Researcher: The target is a bacterial HTH gntR-type domain-containing protein: MIQIEHNSPVPIYEQLILEIERMIKSGALKENDSLPSIRQLAAQLDVAINTVARAYQELERRGVIISNGRKGTFVKHTRTTESNMRDFKEMIIELIKQGLDKKEIEQTFNNSINQIFN

The starting antibody Fv, numbered sequentially along each chain, is: VH: EVQLQQSGPGLVKPSQTLSLTCAISGDSISKGYYIWNWIRQSPSRGLEWLGRTSVGIFGINDYAVSVKSRITINPDTSKNQFSLQLNSVTPEDTAVYYCARFNMDDSDDDDIFGIDVWGQGTMVTVSS VL: QAVVTQPASVSGSPGQSITISCTGTSSDDSFFDYVSWYQQHPGKAPKLIIYEVSKRPSGISYRFSGSKSGNTASLTISGLQAEDEANYYCSSGPSGKSFGGGTKVTVL

A model of the two together, with the target as the first chain:
Amino acid sequence: MIQIEHNSPVPIYEQLILEIERMIKSGALKENDSLPSIRQLAAQLDVAINTVARAYQELERRGVIISNGRKGTFVKHTRTTESNMRDFKEMIIELIKQGLDKKEIEQTFNNSINQIFN
Amino acid sequence: EVQLQQSGPGLVKPSQTLSLTCAISGDSISKGYYIWNWIRQSPSRGLEWLGRTSVGIFGINDYAVSVKSRITINPDTSKNQFSLQLNSVTPEDTAVYYCARFNMDDSDDDDIFGIDVWGQGTMVTVSS
Amino acid sequence: QAVVTQPASVSGSPGQSITISCTGTSSDDSFFDYVSWYQQHPGKAPKLIIYEVSKRPSGISYRFSGSKSGNTASLTISGLQAEDEANYYCSSGPSGKSFGGGTKVTVL
């Protein structure tokens, strides 16, 4: 639950940034979760539209959220080494199911890498 | 069709607690784009917003300064209802009490943004 | 907290147009992007007739229209009819919790 203190020396848009970042850090907001629209959150918090817009703009600049226009605003997807490893393993398993052995898989990746970087 | 049906006693003695319930039919209290309000009306004060609640991760509870030391508004998702409790009432709390839905669904340009559904009202008299 | 004011009463003859004002005392004009108007007949709950300054919910007569200029919103009732005699309230702000004092419309 987001709480805003109107009498705080901290500007309301900064409080909103801190609250959203806290919710992400705690896991209450997860990768790819949808955030309310600017006017929805303004109604929920009874604050000016531009206050929420300013907070969302700063969160987007920090790489915390991403705006997809009319599709909405989301917590930004962040690739991790563990996530990338899982994706590679799943791809390798599918190639094994298709009948490729270790050497064929290695050759396929090496050729692909060489083609992309050249 | 969405309807808000209010229930609760119409007579409360001074210093006691006023308790009202608003039952929602035709829609769900759990939808994140609804905010549920209590508003009262008297000849001396007109329409007076008392407080609101919403359910979900961005849920809020927000009370008017004039009553915030005495008021509680609680959602009950299992019963699809929300309640008002106002402690330590005085004759100044005599009014018609309304529950009301604020709709903030903005999926379509034609969606209403505002208070679009009101309960029938409950006349509450605070008297010895 | 924004305070909005309305005239106590407005009257008109059948067929005329009348206008009710809703004026804010706050310097924050953005709260007037969310003005709503409610009609209330005696003994009844308020009914939403205008939202977001000028939009009508389904089922509300086109005789009701809304507009704003700066921190003043206006409700206009054209073709005034006997059933339009009621109290009219404005509200402002993105949460809709700041109500005006109400305007009694009398049809002469």

Modeller: All structures and mutation effects here are computed predictions, not measurements.

Researcher: The first round is K to R at position 97 in VL. What happens?

Modeller: Predicted binding is essentially unchanged, so the parent stays. Both side chains lie against target D46 and form a salt bridge with it, suggesting that either positive residue serves.

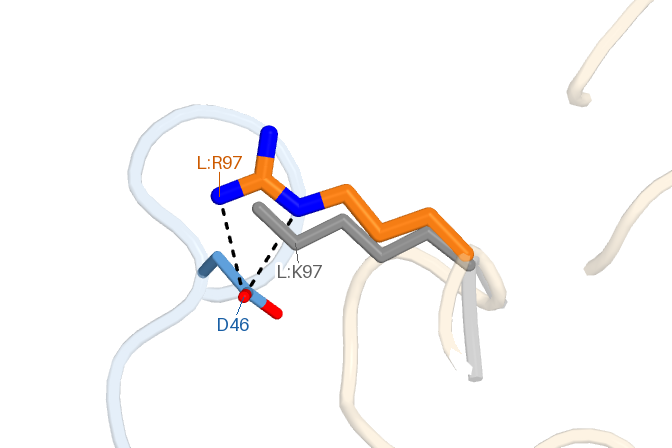
VL K to R at position 97 beside target D46, with the old side chain gray, the new one orange and the target blue. Each close-up shows one of several predicted models, with close polar atoms joined by dashes; the text goes by what most predictions agree on, which may be fewer bonds.

Researcher: What about R to L at position 52 and G to A at position 59, both in VH?

Modeller: The modelled interface holds about level, and neither is kept. VH R52 hydrogen-bonds to the backbone of target A43 and Q44, whereas leucine only grazes Q44. Position 59 remains marginal. New contacts, including VH F58 against target L41, may offset the losses.

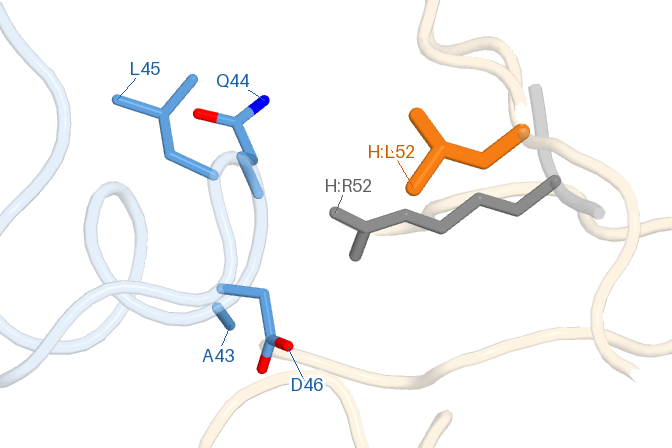
VH R to L at position 52, with target A43, Q44, L45 and D46.

Researcher: And G to S at position 32 with G to Y at position 59, in VH?

Modeller: This pair is predicted to bind more tightly and becomes the parent. In CDR-H2, tyrosine rests against target M1, which glycine scarcely reached, while position 32 in CDR-H1 still just brushes target Q44. A ring against methionine is a plausible gain, though neither mutation is tested alone.

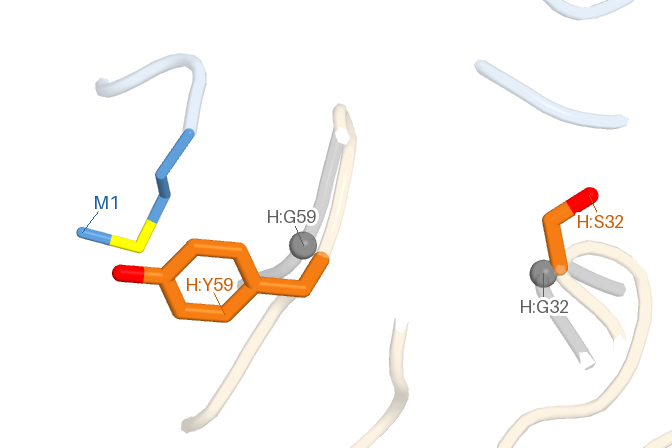
VH G to Y at position 59 and G to S at position 32, with target M1.

Researcher: Next is F to S at position 58 in VH, with D to F at position 28 in VL.

Modeller: The modelled interface deteriorates sharply. VH F58 sits against a hydrophobic patch of target I2, M23, L29 and P36, which a small, polar serine cannot cover. VL position 28 goes from skimming target A48 to no lasting contact. The lost ring is the likelier cause, but the effects are entangled.

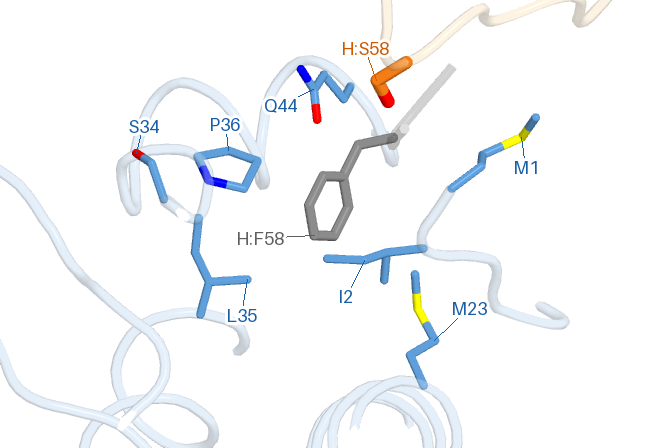
VH F to S at position 58, with target residues including I2, M23 and P36.

Researcher: What does I to V at position 60 in VH do?

Modeller: It is predicted to stabilize the complex and is carried forward. Valine leans on target Q44 just as isoleucine did, so the contacts do not explain the gain.

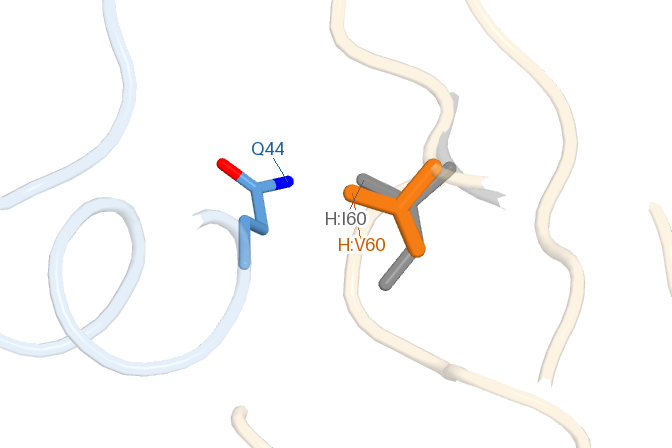
VH I to V at position 60, beside target Q44.

Researcher: How about F to L at position 58 in VH and P to D at position 94 in VL?

Modeller: Predicted binding is much weaker, and the variant has no reliable docked position. In the parent, VH F58 covers the hydrophobic patch and VL P94 touches target A42. Leucine lacks the broad ring and aspartate brings charge beside a methyl group, so either could be responsible.

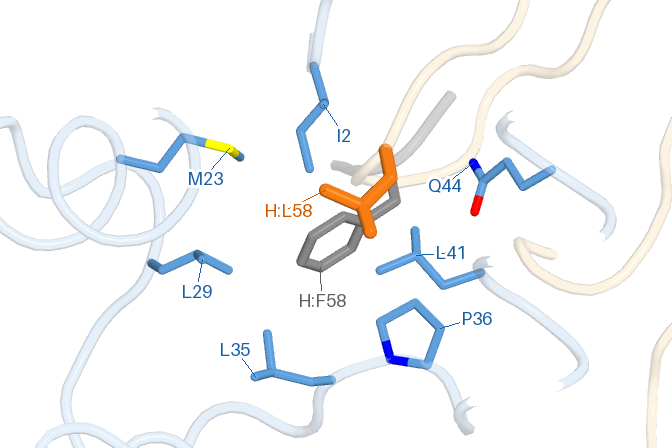
VH F to L at position 58, with target residues including I2, M23, L29 and L35.

Researcher: In VL, what follows from E to S at position 52 and P to I at position 94?

Modeller: The modelled interface improves, and both enter the parent. In CDR-L3, isoleucine extends proline's contact with target A42 to R39, A43 and I49. Serine gives up the VL E52 salt bridge to target R39, but VH D111 now forms one. Fuller nonpolar packing with the charge still paired may explain the joint gain.

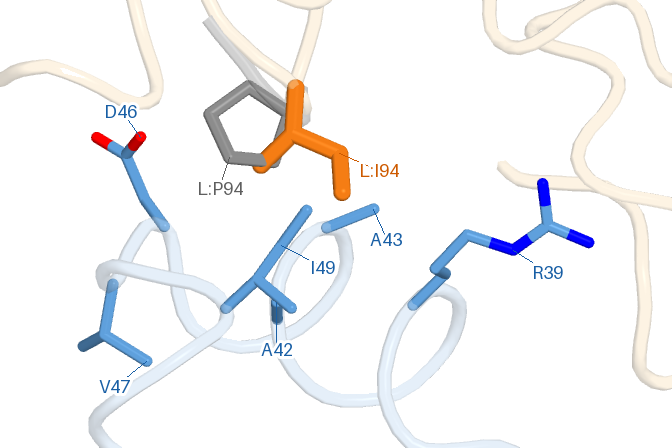
VL P to I at position 94, with target residues including R39, A42, A43 and I49.

Researcher: Then Y to V at position 59 in VH, with I to W at position 94 in VL?

Modeller: Together they are predicted to destabilize the complex severely. Valine largely loses tyrosine's contact with target M1. Tryptophan reaches target A48 and hydrogen-bonds to the V47 backbone, but leaves R39, while VL S95 slips off target A43. Its bulk may disturb the fit, though the valine could also be costly.

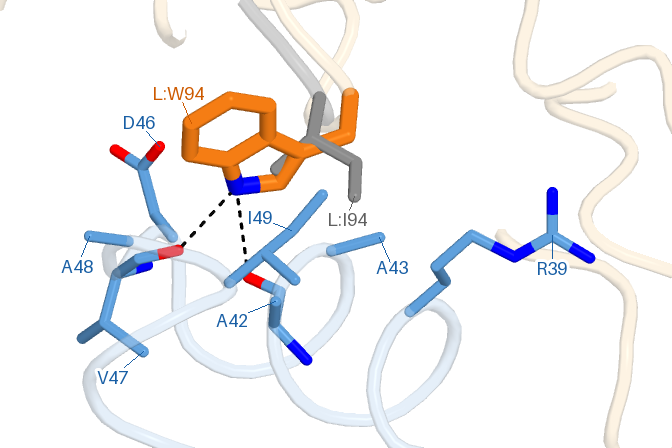
VL I to W at position 94, with target residues including A42, V47, A48 and I49.

Researcher: What about D to P at position 106 in VH and S to N at position 95 in VL?

Modeller: This variant is predicted to bind far more weakly. VH D106, in CDR-H3, hydrogen-bonds to target S37 and Q40 and pairs with R39, and proline replaces none of this. Asparagine retains serine's hydrogen bond to target D46, so I suspect mainly the aspartate's removal.

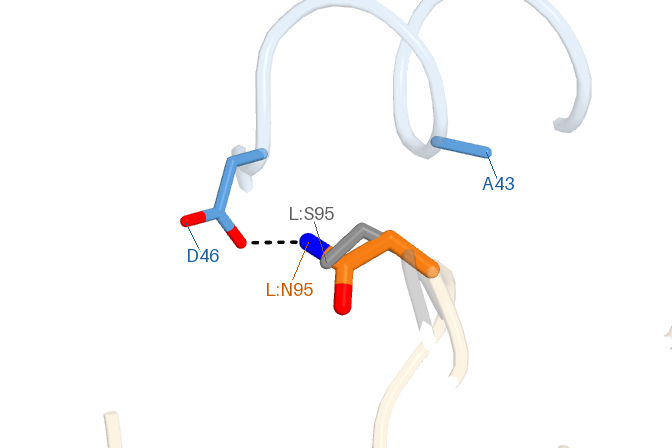
VL S to N at position 95, with target A43 and D46.

Researcher: And Y to I at position 59 with D to F at position 106, both in VH?

Modeller: The modelled interface deteriorates badly, leaving no trustworthy binding arrangement. The pair removes the ring on target M1 and the carboxylate at target S37, R39 and Q40. Phenylalanine seems ill suited to that polar site, but its share is uncertain.

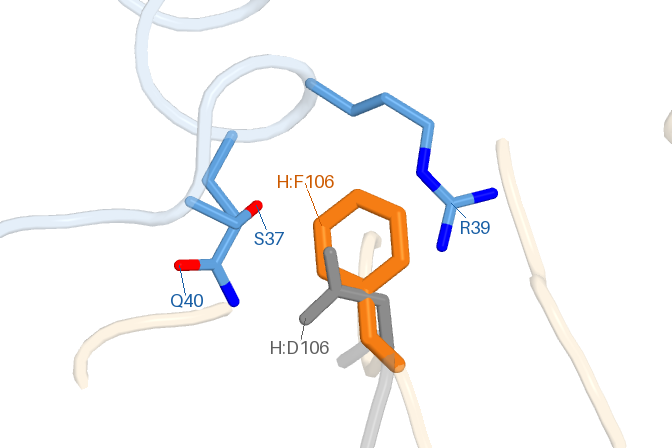
VH D to F at position 106, laid onto the parent's pose, with target S37, R39 and Q40.

Researcher: Now VH takes R to Y at position 52 and F to Y at position 102.

Modeller: A large destabilization of the complex is predicted. VH Y52 preserves the hydrogen bonds to the target A43 and Q44 backbone. However, VH Y102 hardly reaches target A43, where phenylalanine packed, and VH F113 loses that contact too. The added hydroxyl may fit poorly there, although position 52 could contribute.

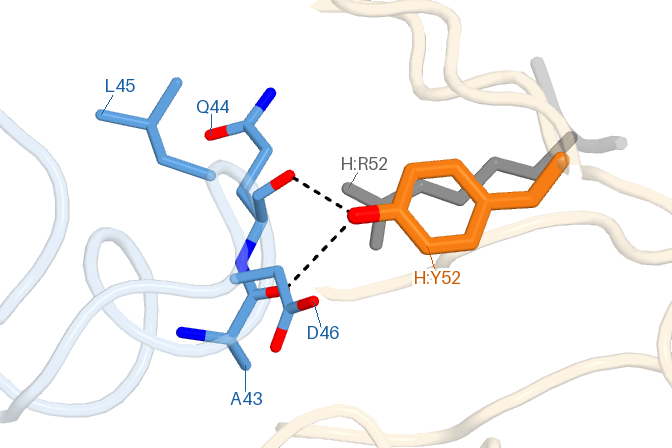
VH R to Y at position 52, with target A43, Q44, L45 and D46.

Researcher: What of R to T at position 52 and D to T at position 111, again in VH?

Modeller: Much weaker binding is predicted. Neither threonine holds on to the target, so the backbone hydrogen bonds at its A43 and Q44 vanish along with a salt bridge to R39. Since an earlier variant tolerated leucine at VH position 52, the lost charge pair may matter more.

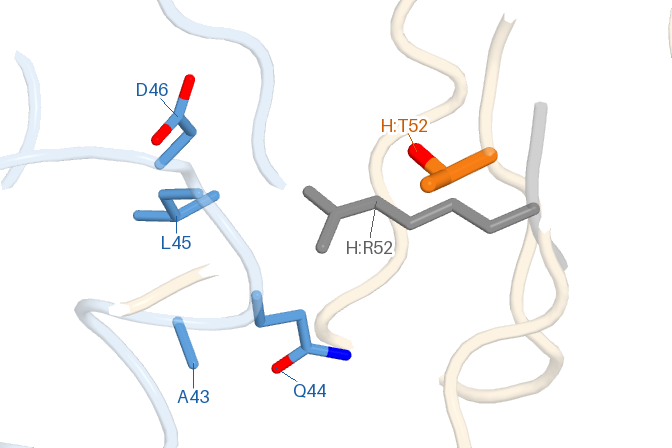
VH R to T at position 52, with target A43, Q44, L45 and D46.

Researcher: What does F to A at position 58 in VH do alone?

Modeller: The modelled interface deteriorates. Alanine touches target Q44 but abandons I2, M23, L29, L35 and P36, and the backbone hydrogen bond to Q44 goes. This single mutation supports a role for the ring in covering that patch.

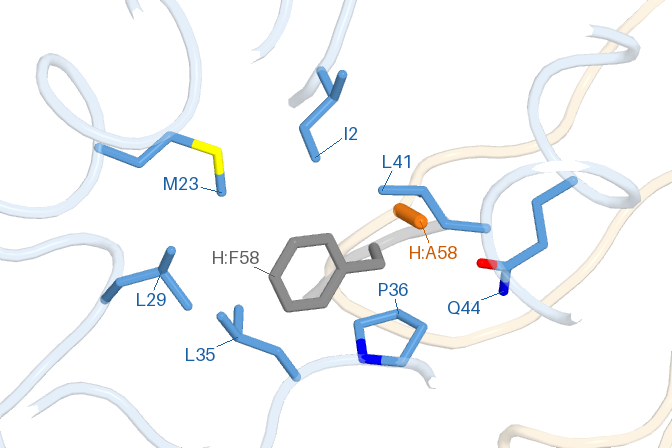
VH F to A at position 58, with target residues including I2, M23, L29, L35 and P36.

Researcher: And I to E at position 94 in VL?

Modeller: It is predicted to bind more weakly. Glutamate still contacts target A42, A43 and I49 and forms a salt bridge with R39, but VH D106 loses its own. The charge pair seems merely traded, at the price of placing a carboxylate against nonpolar residues.

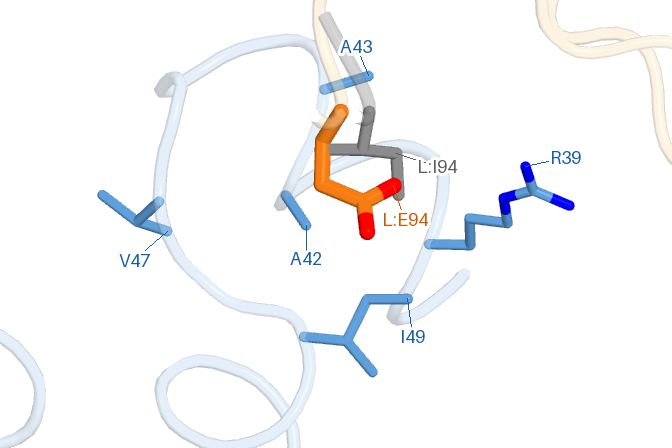
VL I to E at position 94, with target R39, A42, A43, V47 and I49.

Researcher: How do Y to H at position 33 and F to M at position 113 in VH fare?

Modeller: They are predicted to destabilize the complex. Position 33 stays at the fringe of target Q40, while methionine fails to hold the contacts VH F113 made with target R39, Q40 and A43. Nearby hydrogen bonds also rearrange. A flexible chain may replace the flat ring poorly, though it is not tested alone.

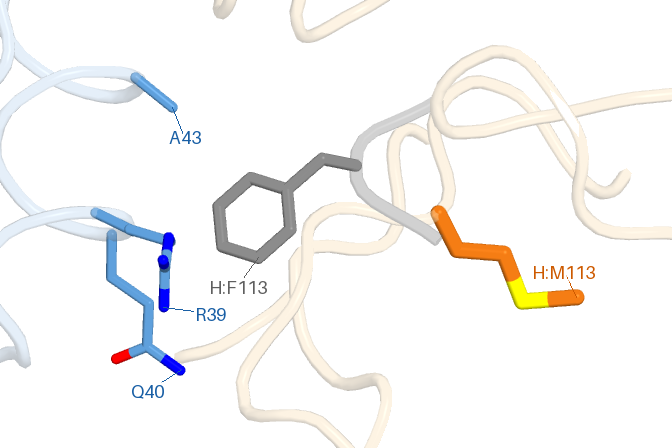
VH F to M at position 113, with target R39, Q40 and A43.

Researcher: What about F to V at position 102 in VH?

Modeller: Predicted binding becomes far weaker. Phenylalanine rests on target A43, which valine appears too short to reach. That is a large cost for a modest contact, so the ring may also support the shape of CDR-H3.

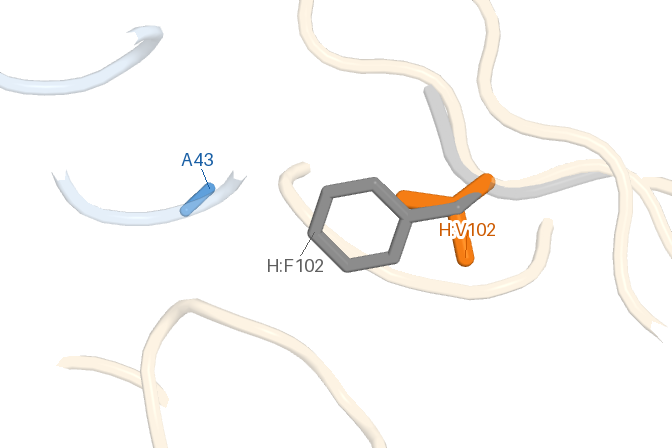
VH F to V at position 102, beside target A43.

Researcher: And F to N at position 58 in VH?

Modeller: The modelled interface deteriorates greatly. Asparagine only skims target I2 and Q44, giving up the ring's packing and the backbone hydrogen bond. A polar amide probably suits this hydrophobic patch poorly.

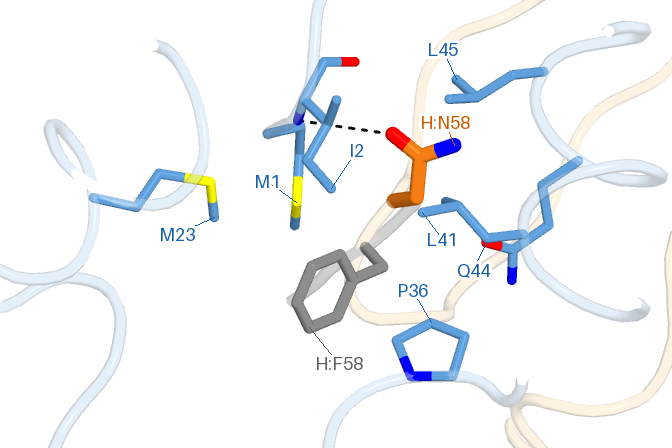
VH F to N at position 58, with target residues including I2, M23, P36 and Q44.

Researcher: Which design is best overall?

Modeller: The parent from round seven, predicted to bind much more tightly than the start, with a confidently modelled interface. In VH it carries G to S at position 32, G to Y at position 59 and I to V at position 60. In VL it carries E to S at position 52 and P to I at position 94.

Its sequence is: VH: EVQLQQSGPGLVKPSQTLSLTCAISGDSISKSYYIWNWIRQSPSRGLEWLGRTSVGIFYVNDYAVSVKSRITINPDTSKNQFSLQLNSVTPEDTAVYYCARFNMDDSDDDDIFGIDVWGQGTMVTVSS VL: QAVVTQPASVSGSPGQSITISCTGTSSDDSFFDYVSWYQQHPGKAPKLIIYSVSKRPSGISYRFSGSKSGNTASLTISGLQAEDEANYYCSSGISGKSFGGGTKVTVL

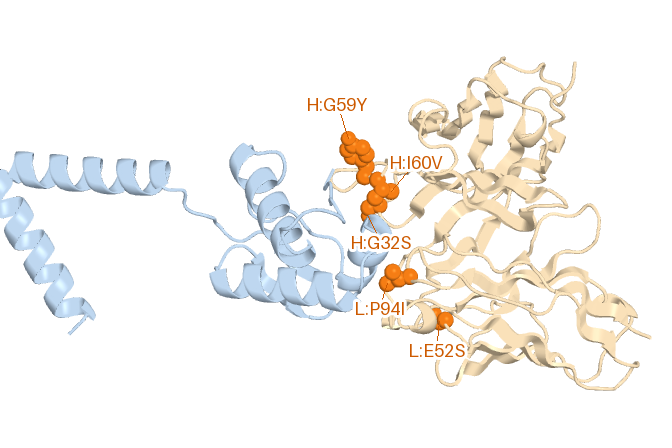
The final complex, with the target pale blue, the binder pale orange and the changed side chains as orange spheres.

Researcher: So what does this target want from a binder?

Modeller: The predictions favor nonpolar cover on the target's hydrophobic patch and helix face, with charged partners alongside. Single mutations support VH F58 on the patch around target M23, VH F102 on A43, VL I94 near A42 and I49, and valine over isoleucine at VH position 60, beside Q44.

Paired mutations suggest, less firmly, keeping VH Y59 on target M1, VH F113 against R39, Q40 and A43, and the acidic VH D106 and D111 at R39. Target D46 accepts lysine or arginine at VL position 97.

The predictions argue against small or polar residues at VH position 58, shrinking VH F102, and acid at VL position 94. Tryptophan there and removing the aspartates facing target R39 also look unfavorable, though only in combination with other mutations.